# Mutating an antibody Fv against ribosomal protein uL22

The target was bacterial large ribosomal subunit protein uL22: MEAVAVARYVRMSPRKLRLVADEIRGYEVAEALDILKYTNKRAIEPIYKLIRSASANAQVKSEAVDTAKMYIKKILVDEGPILKRFRPRARGRAARIRKRTSHVTVVISD

The starting Fv, with heavy (HC) and light (LC) chains each numbered sequentially, was: VH: QVQLQQSGPELVRPGASVKISCKASGYSFGFLVMNWVKQRPGQGLEWIGWIFRLFIITKYNEKFKGKATLTVDKSSSTAFMQLSSLTSEDSAVYFCATHKHDGLAYWGQGTTVTVSS VL: DIVMTQAAFSNPVTLGTSASISCRSSKSLLDDEGLIRLYWYLQRPGQSPQLLIYRASNRLSGVPDRFSGSGSGTDFALRISRVEAEDVGVYYCGQHLDYTYTFGTGTKLELK

The two are predicted to dock like this:
Amino acid sequence: MEAVAVARYVRMSPRKLRLVADEIRGYEVAEALDILKYTNKRAIEPIYKLIRSASANAQVKSEAVDTAKMYIKKILVDEGPILKRFRPRARGRAARIRKRTSHVTVVISD
Amino acid sequence: QVQLQQSGPELVRPGASVKISCKASGYSFGFLVMNWVKQRPGQGLEWIGWIFRLFIITKYNEKFKGKATLTVDKSSSTAFMQLSSLTSEDSAVYFCATHKHDGLAYWGQGTTVTVSS
Amino acid sequence: DIVMTQAAFSNPVTLGTSASISCRSSKSLLDDEGLIRLYWYLQRPGQSPQLLIYRASNRLSGVPDRFSGSGSGTDFALRISRVEAEDVGVYYCGQHLDYTYTFGTGTKLELK
């Protein structure tokens, strides 16, 4: 059985998230969660939360499944839109700030 | 299976430094976090610290801050521990170890450091 | 700092009988995710330590089923049914709460 979770508009660059994703792909869910706690919290929180969401979705589908022994079958990081914000400056000038976003998809399987 | 191969024994003088290596091979997923553990002759295990190679993040036992420095070379799958300002208290066997199920499941063979004048 | 307490020696045992090794922590090892961060290691003479039990009660793959772990909170035990000669060595409990590590002082298992 499989369960999926998606996070859209994550305020973290695809490159940074892919570094994490590449290291945990194929791991048991419990191992991946333990490893993610060693990383920089800012970089791991979106992926950590997403894996937990996929585990919850699996539990909704099947009460009997041991989600800790499921494994990460897919983890995909796509580029999302660039968020543009204005920062006011003295005397009416404005400067744009560009923030990259990402969409992350996790599939776990037994 | 993950295998951890450590560098050979070291005989060093007080006040010097030594650098111990730990090379990972086999199924290398567990090399993301490398721990170091000290064991003095006839004594128990004492955790020194760990290094997370992905972002080069370290955590040290307070007792070893300033004594031990952990580094890693990603291209050779090798972790290093440097011990500085050596005293007789630093004479011990030093192990590298890495995780399975958040436990230290894979251990190197140990490196004996002997500090003598 | 979390202090891990073990007796230095277990009672000597006869081959084929059972042994029990106790470990006590200075605070609960239950983390905020409901996992018990207590681990058991064996160091045989002249060898590196070997992980036997993770998270208080789970045997690592390849560890014989005569080893079992139990306990919660601050009190833990490792039980060895049908002790064999290869089980001789020093048993350490270790904690991994908050990504720091503390080992007990070790309990030596001896044969009569």
């Amino acid at each position: 059985m499989e369960a999926v979770a998606v996070a859209r508009y994550v305020r973290m660059s695809p490159r940074k998230l892919r570094l994490v994703a590449d290291e945990i792909r194929g791991y048991e869910v419990a191992e991946a969660l333990d490893i993610l706690k060693y990383t920089n919290k800012r970089a791991i929180e979106p992926i950590y939360k997403l894996i937990r969401s996929a585990s919850a979705n699996a539990q909704v589908k099947s009460e009997a499944v041991d989600t800790a022994k499921m494994y990460i079958k897919k983890i995909l990081v796509d580029e999302g839109p660039i968020l543009k914000r204005f920062r006011p400056r003295a005397r009416g000038r404005a400067a744009r700030i560009r923030k990259r976003t990402s969409h992350v998809t996790v599939v776990i399987s037994d | 299976q993950v295998q951890l191969q450590q560098s050979g024994p070291e005989l060093v003088r007080p006040g010097a430094s030594v650098k111990i290596s730990c090379k990972a091979s086999g199924y290398s997923f567990g090399f993301l976090v490398m721990n170091w553990v000290k064991q003095r002759p006839g004594q128990g295990l004492e955790w020194i610290g760990w290094i997370f190679r992905l972002f080069i993040i370290t955590k040290y036992n307070e007792k070893f801050k300033g004594k031990a420095t952990l580094t890693v070379d990603k291209s050779s799958s090798t972790a290093f521990m440097q011990l500085s300002s050596l005293t007789s208290e630093d004479s011990a066997v030093y192990f590298c170890a890495t995780h399975k199920h958040d436990g230290l499941a894979y251990w190197g063979q140990g490196t004996t450091v002997t500090v003598s004048s | 700092d979390i202090v891990m307490t073990q007796a230095a020696f277990s009672n000597p045992v006869t081959l084929g009988t059972s042994a029990s090794i106790s470990c006590r922590s200075s605070k609960s090892l239950l983390d905020d995710e409901g996992l018990i961060r207590l681990y058991w290691y064996l160091q045989r003479p002249g060898q590196s330590p070997q992980l036997l039990i993770y998270r208080a009660s789970n045997r690592l793959s390849g560890v014989p089923d005569r080893f079992s772990g139990s306990g919660s909170g601050t009190d833990f035990a490792l039980r060895i049914s049908r002790v064999e000669a290869e089980d001789v060595g020093v048993y350490y409990c270790g904690q991994h709460l908050d990504y720091t590590y503390t080992f007990g002082t070790g309990t030596k298992l001896e044969l009569k």

Every structure here, and every gain, loss or tie, was estimated by computation rather than measured.

## Variant 1: HC I57L, LC Y99N

HC I57 in CDR-H2 rested on target T39, and LC Y99 in CDR-L3 on target K37 and Y38. Mutating both scored about level with the start, which was retained. HC L57 touched target T39 and K41, while LC N99 traded packing for a hydrogen bond to the target K37 backbone, perhaps an even exchange.

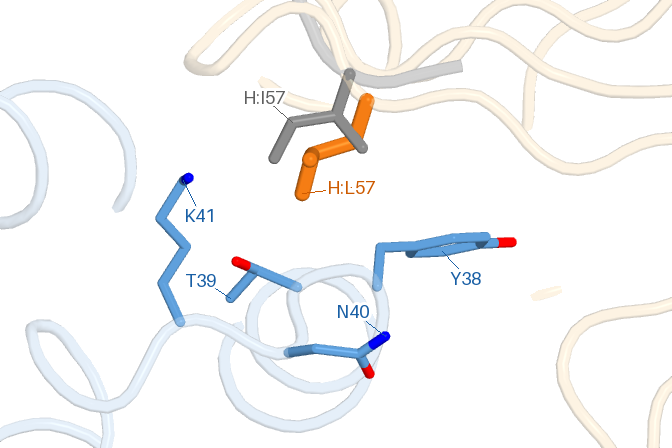
HC I57L near target T39 and K41, with the old side chain gray, the new one orange and target residues blue. Each close-up shows one of several predicted models, with close polar atoms joined by dashes; a bond that most other predictions lack is treated as absent in the text.

## Variant 2: HC F29Y, HC L32I

In CDR-H1, HC F29 had no lasting contact and HC L32 only grazed target Y27. Predicted stability hardly moved, and the pair was dropped. HC Y29 reached target D22 and HC I32 lay against target Y27 and I35, so extra contact did not guarantee a gain.

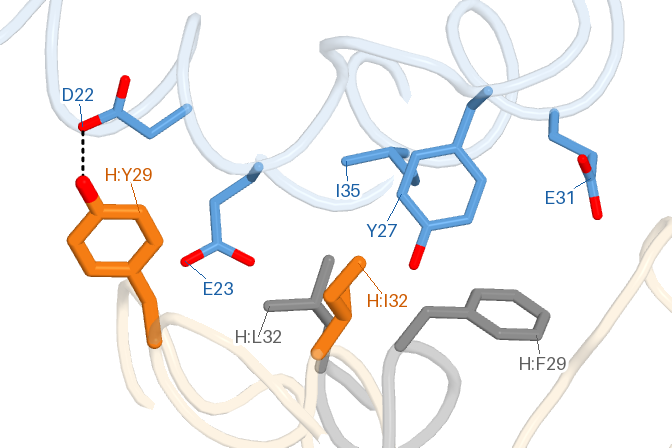
HC L32I and F29Y with target D22, Y27 and I35.

## Variant 3: LC Y99Q

The LC Y99 ring, lying against target K37 and Y38, gave way to glutamine. This scored above the start and became the best design so far. LC Q99 still packed against target Y38. No new bond explained the gain, though a slimmer, flexible side chain may have fitted more easily.

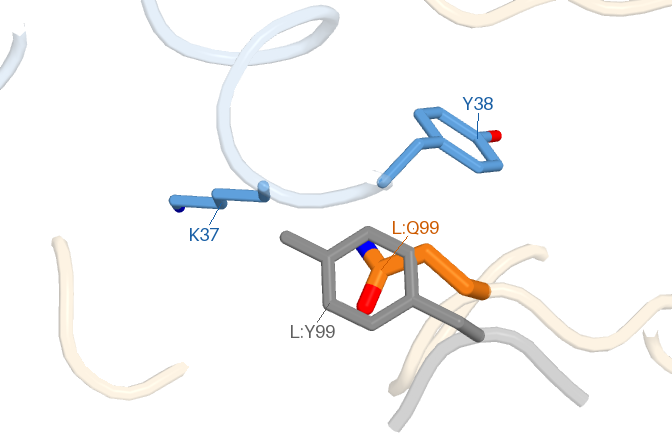
LC Y99Q beside target K37 and Y38.

## Variant 4: HC L32M, HC F52W, HC H101Y

In the best design so far, HC L32 touched target E23 and I35, HC F52 covered target I35, Y38 and T39, and the HC H101 backbone hydrogen-bonded to target E31. The mutations were predicted to destabilize the complex and were discarded. HC M32 and Y101 preserved those contacts, the latter adding target E28, but HC W52 exchanged target Y38 for I44. Tryptophan may have been too bulky, though its effect was not isolated.

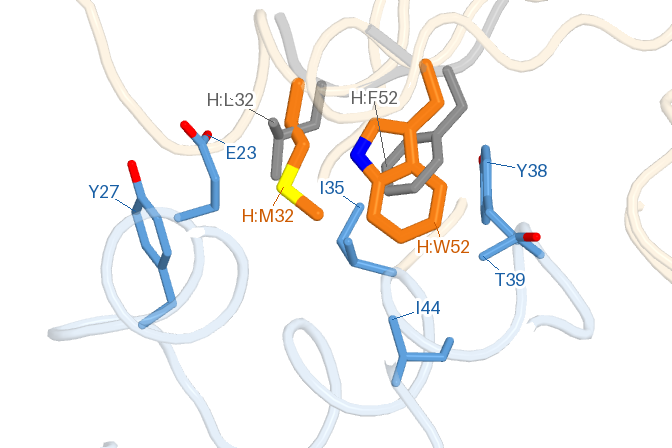
HC F52W and L32M with target E23, I35, Y38 and I44.

## Variant 5: HC F29Y, HC F52L

HC F29 skimmed target E23 and Y27, while HC F52 in CDR-H2 spanned target I35, Y38 and T39. This variant scored below variant 3. HC Y29 stayed peripheral, and HC L52 held only target I35. Since HC F29Y was tolerated in variant 2, losing the ring at HC 52 was the likelier cause.

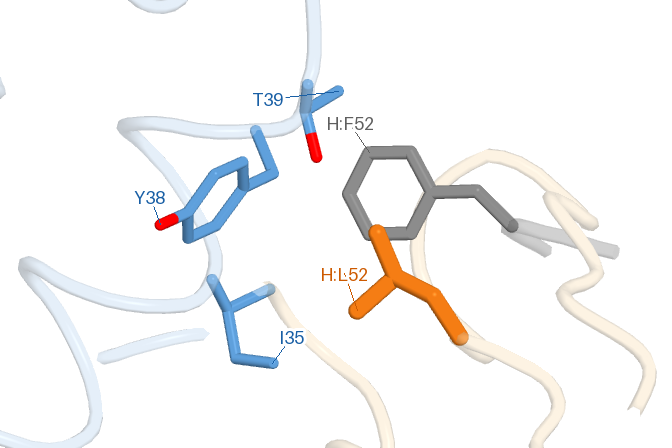
HC F52L with target I35, Y38 and T39.

## Variant 6: HC L32H, HC V33E, LC R37S

HC L32 contacted target E23 and I35, HC V33 met target Y38, and LC R37 formed a salt bridge with target D34. The variant scored far below the best design so far. It could not be placed reliably on the target, leaving its contacts unknown. Making two hydrophobic contacts polar while deleting a salt bridge plausibly cost too much.

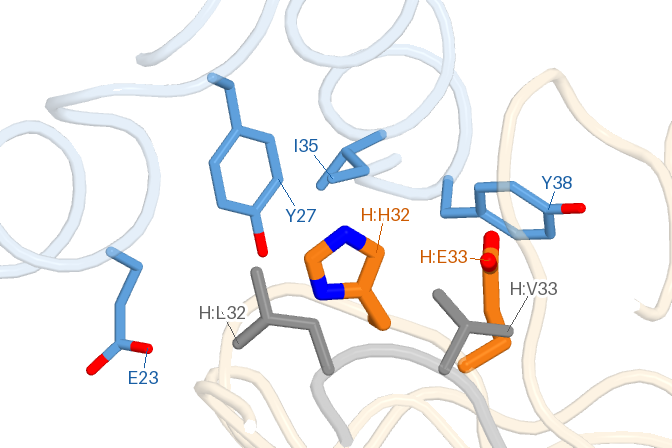
HC V33E and L32H, overlaid on the earlier design's pose, with target E23, I35 and Y38.

## Variant 7: HC L54K, HC F55N

In CDR-H2, HC L54 lay on target V20 and E23, and HC F55 nestled among target V20, T39, K41 and I44. Replacing both was predicted to destabilize the complex severely. HC K54 retained only target E23, and HC N55 merely brushed target Y38 and T39. Uncovering the hydrophobic patch around target V20 probably drove the loss.

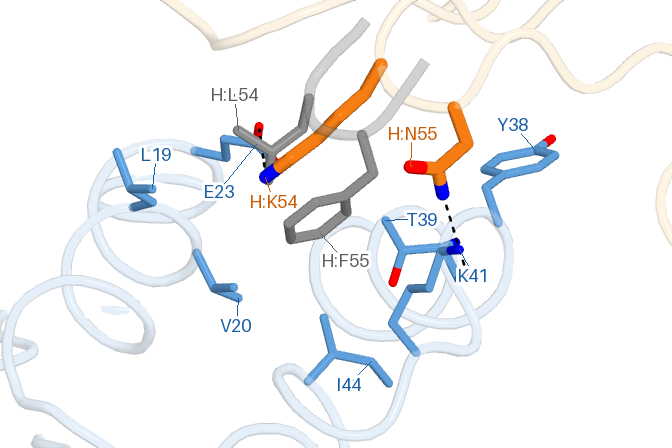
HC F55N and L54K with target V20, E23, T39 and I44.

## Variant 8: HC S28K, HC F29G, HC G30T

These CDR-H1 residues made only glancing contact around target E23 and Y27. The result was a near tie, so variant 3 stayed. HC K28 grazed target D22, while HC G29 and T30 found no steady partner, suggesting that this stretch bore little load.

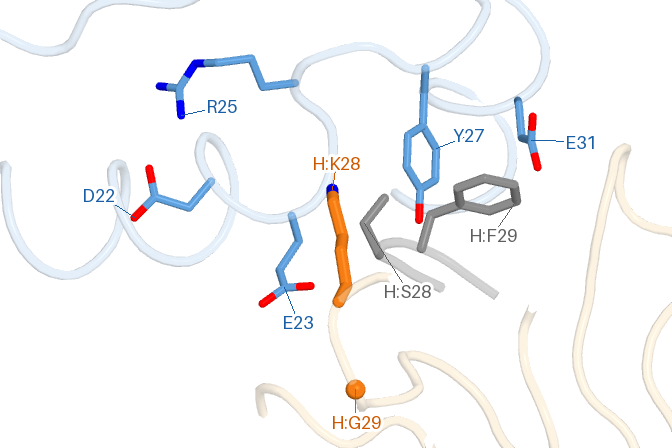
HC S28K and F29G near target D22, E23 and Y27.

## Variant 9: HC F55A

Alanine removed the HC F55 ring from target V20, T39, K41 and I44. This single mutation scored far below variant 3. No dependable binding pose emerged, consistent with the ring being an anchor that a methyl group could not replace.

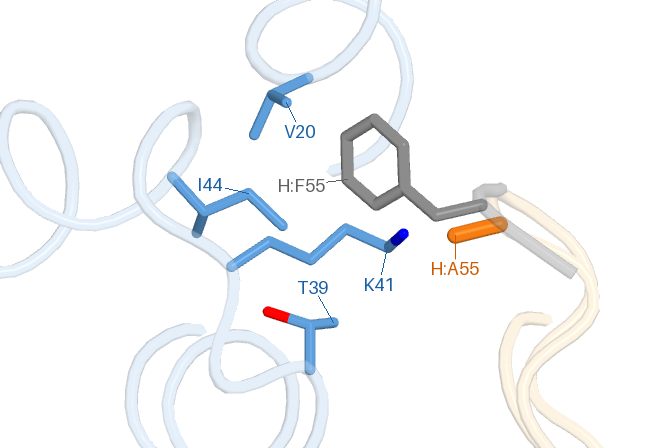
HC F55A with target V20, T39, K41 and I44.

## Variant 10: HC F29S, HC H99E, LC N58S

HC H99 in CDR-H3 packed against and hydrogen-bonded to target Y38. HC F29 sat at the rim, and LC N58 in CDR-L2 had no stable contact. Together the mutations were predicted to stabilize the complex, and all were carried forward.

HC S29 hydrogen-bonded to target E23, HC E99 kept both interactions with target Y38, and LC S58 remained unengaged. LC R55 also gained a salt bridge to target D34. A carboxylate accepts hydrogen bonds well from tyrosine, which may have helped, but no mutation could be credited alone.

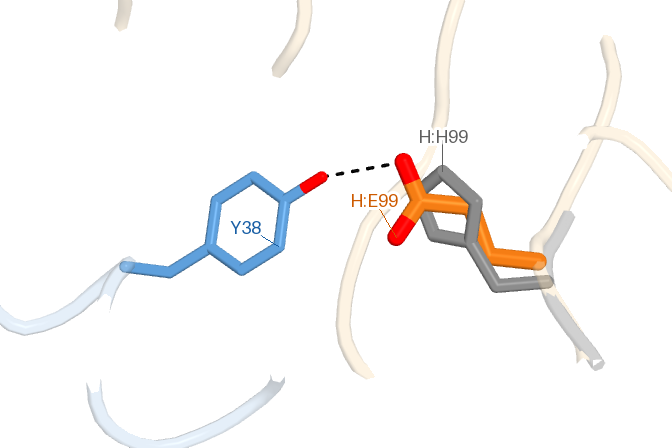
HC H99E beside target Y38.

## Variant 11: HC V33P, HC W50F, LC S58N

HC V33 and W50 both leaned on target Y38, while LC S58 had no regular partner. The combination scored far below variant 10. HC P33 and F50 still met target Y38, but HC L32 lost target E23 and LC D31 lost its salt bridge to target K37. Proline, being rigid and lacking a backbone NH, may have distorted CDR-H1.

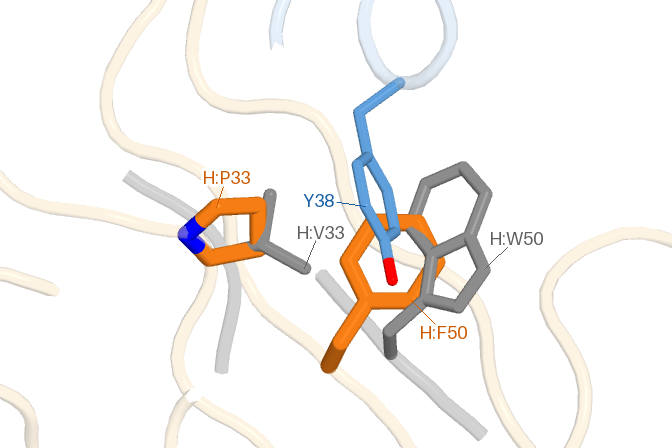
HC V33P and W50F around target Y38.

## Variant 12: LC Q99L

LC Q99 lay against target K37 and Y38. Leucine left predicted stability essentially unchanged, so glutamine stayed. LC L99 touched the same residues, suggesting that size and shape mattered more here than the amide.

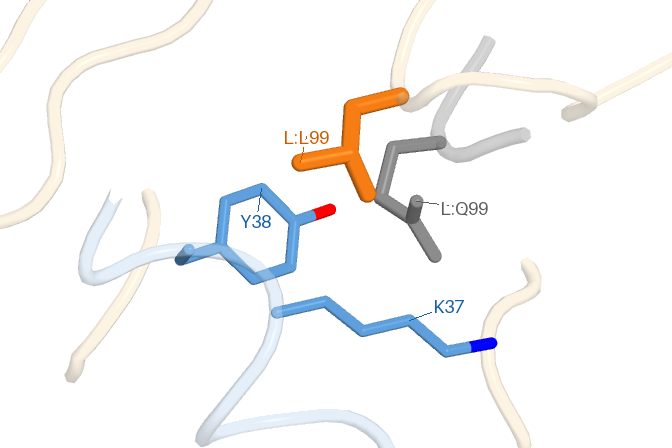
LC Q99L with target K37 and Y38.

## Variant 13: HC K100R, LC R37K, LC Q99Y

HC K100 grazed target E31, LC R37 paired with target D34, and LC Q99 touched target K37 and Y38. The set scored below the best design so far. HC R100 gained a salt bridge to target E31 and LC K37 kept the one to target D34, but LC Y99 engaged target K37 without Y38. Given variant 3, the returning tyrosine was the likeliest liability.

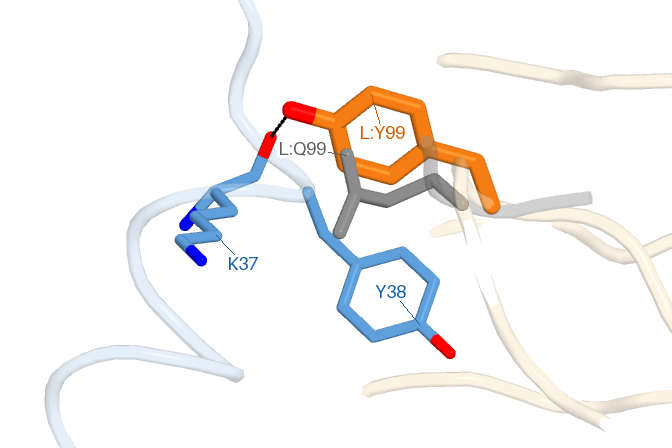
LC Q99Y next to target K37 and Y38.

## Variant 14: HC W50F, LC R37K

HC W50 in CDR-H2 flanked target Y38. LC R37 in CDR-L1 bridged to target D34 but sat near the similarly positive target K37. This pair scored above variant 10 and became the best design so far.

Both new residues kept the old contacts. LC D32 gained a salt bridge to target K37 and LC E33 met target L33, although LC D31 approached the like-charged target D34. Smaller side chains may have let the loops settle. Each mutation had appeared in a losing variant, where its companions may have masked a benefit.

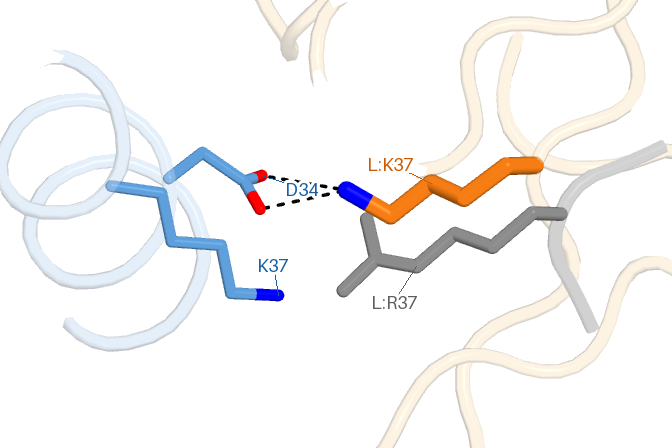
LC R37K with target D34 and K37.

## Variant 15: HC V33R, HC F52V

HC V33 and F52 both bordered target Y38, with the latter also on target T39. The mutations were predicted to destabilize the complex greatly. The pose shifted: HC R33 bridged to target D34, both new residues touched target I35, and HC E99 lost target Y38. The new salt bridge apparently could not offset dismantling the tyrosine's pocket.

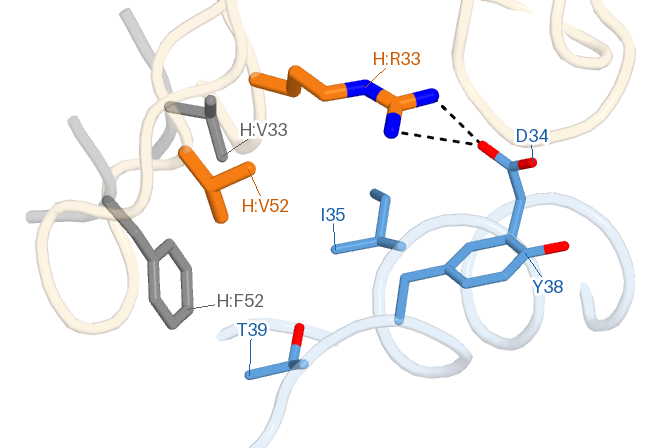
HC F52V and V33R with target D34, I35 and Y38.

## Variant 16: HC V33P

Proline alone replaced HC V33, which rested against target Y38. It scored far below variant 14. HC P33 still touched the tyrosine, but as in variant 11, HC L32 lost target E23 and LC D31 lost target K37. Proline was thus sufficient for a large loss, probably through its effect on the backbone.

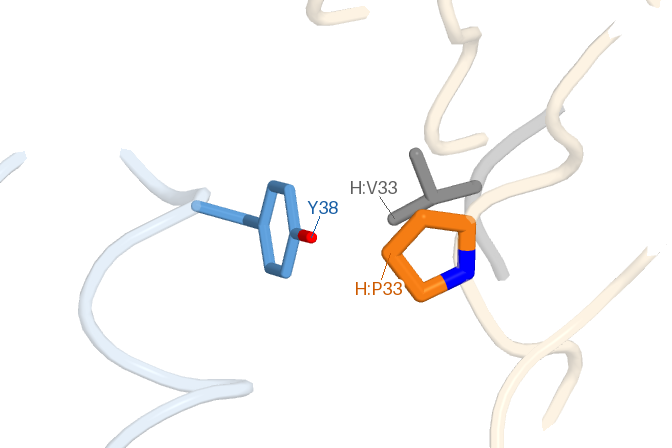
HC V33P beside target Y38.

## Variant 17: HC S29N, HC F50Q, LC D31N

HC S29 now only brushed target E23, HC F50 lay on target Y38, and LC D31 bridged to target K37 near target D34. The variant scored below the best design so far. HC N29 hydrogen-bonded to the target D22 backbone and LC N31 to target D34, but HC Q50, V33 and F52 all lost target Y38. The lost packing and salt bridge likely outweighed the new bonds.

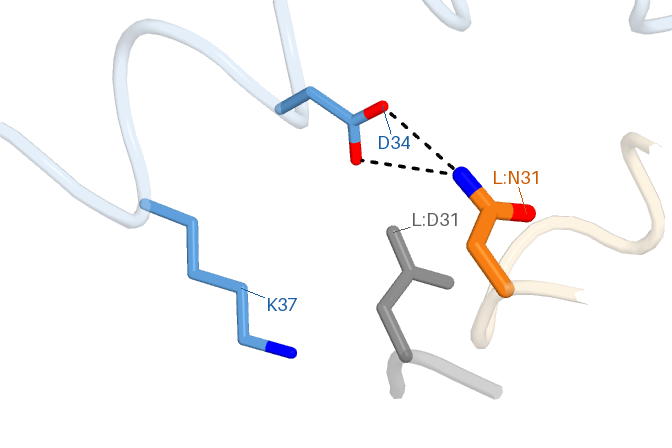
LC D31N with target D34 and K37.

## What the predictions favored

Variant 14 was the overall best and scored far above the start, with moderate confidence in its predicted interface. It carried HC F29S, W50F and H99E with LC R37K, N58S and Y99Q: VH: QVQLQQSGPELVRPGASVKISCKASGYSSGFLVMNWVKQRPGQGLEWIGFIFRLFIITKYNEKFKGKATLTVDKSSSTAFMQLSSLTSEDSAVYFCATEKHDGLAYWGQGTTVTVSS VL: DIVMTQAAFSNPVTLGTSASISCRSSKSLLDDEGLIKLYWYLQRPGQSPQLLIYRASSRLSGVPDRFSGSGSGTDFALRISRVEAEDVGVYYCGQHLDQTYTFGTGTKLELK

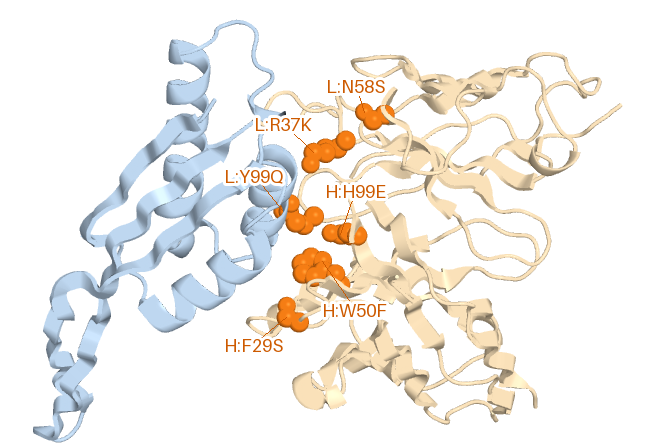
The final complex, with the target pale blue, the binder pale orange and side chains differing from the start as orange spheres.

The predictions favored enclosing target Y38 with valine at HC 33, phenylalanines at HC 50 and 52, and a hydrogen-bond partner such as glutamate at HC 99. A medium, nonaromatic side chain, glutamine or leucine, suited LC 99. The patch around target V20 and T39 favored hydrophobic cover from HC L54 and F55, with the clearest evidence for the ring.

Complementary charges surrounded this core in the best model: HC R53 faced target E23, LC K37 and R55 faced target D34, and acidic LC 31 to 33 faced target K37 and R52. HC 28 to 30 tolerated varied side chains. The changes to avoid were proline at HC 33, removing the HC 55 ring and, judging from combined mutations, charge at HC 33, resizing HC 52 or trading packing on target Y38 for polar contacts elsewhere.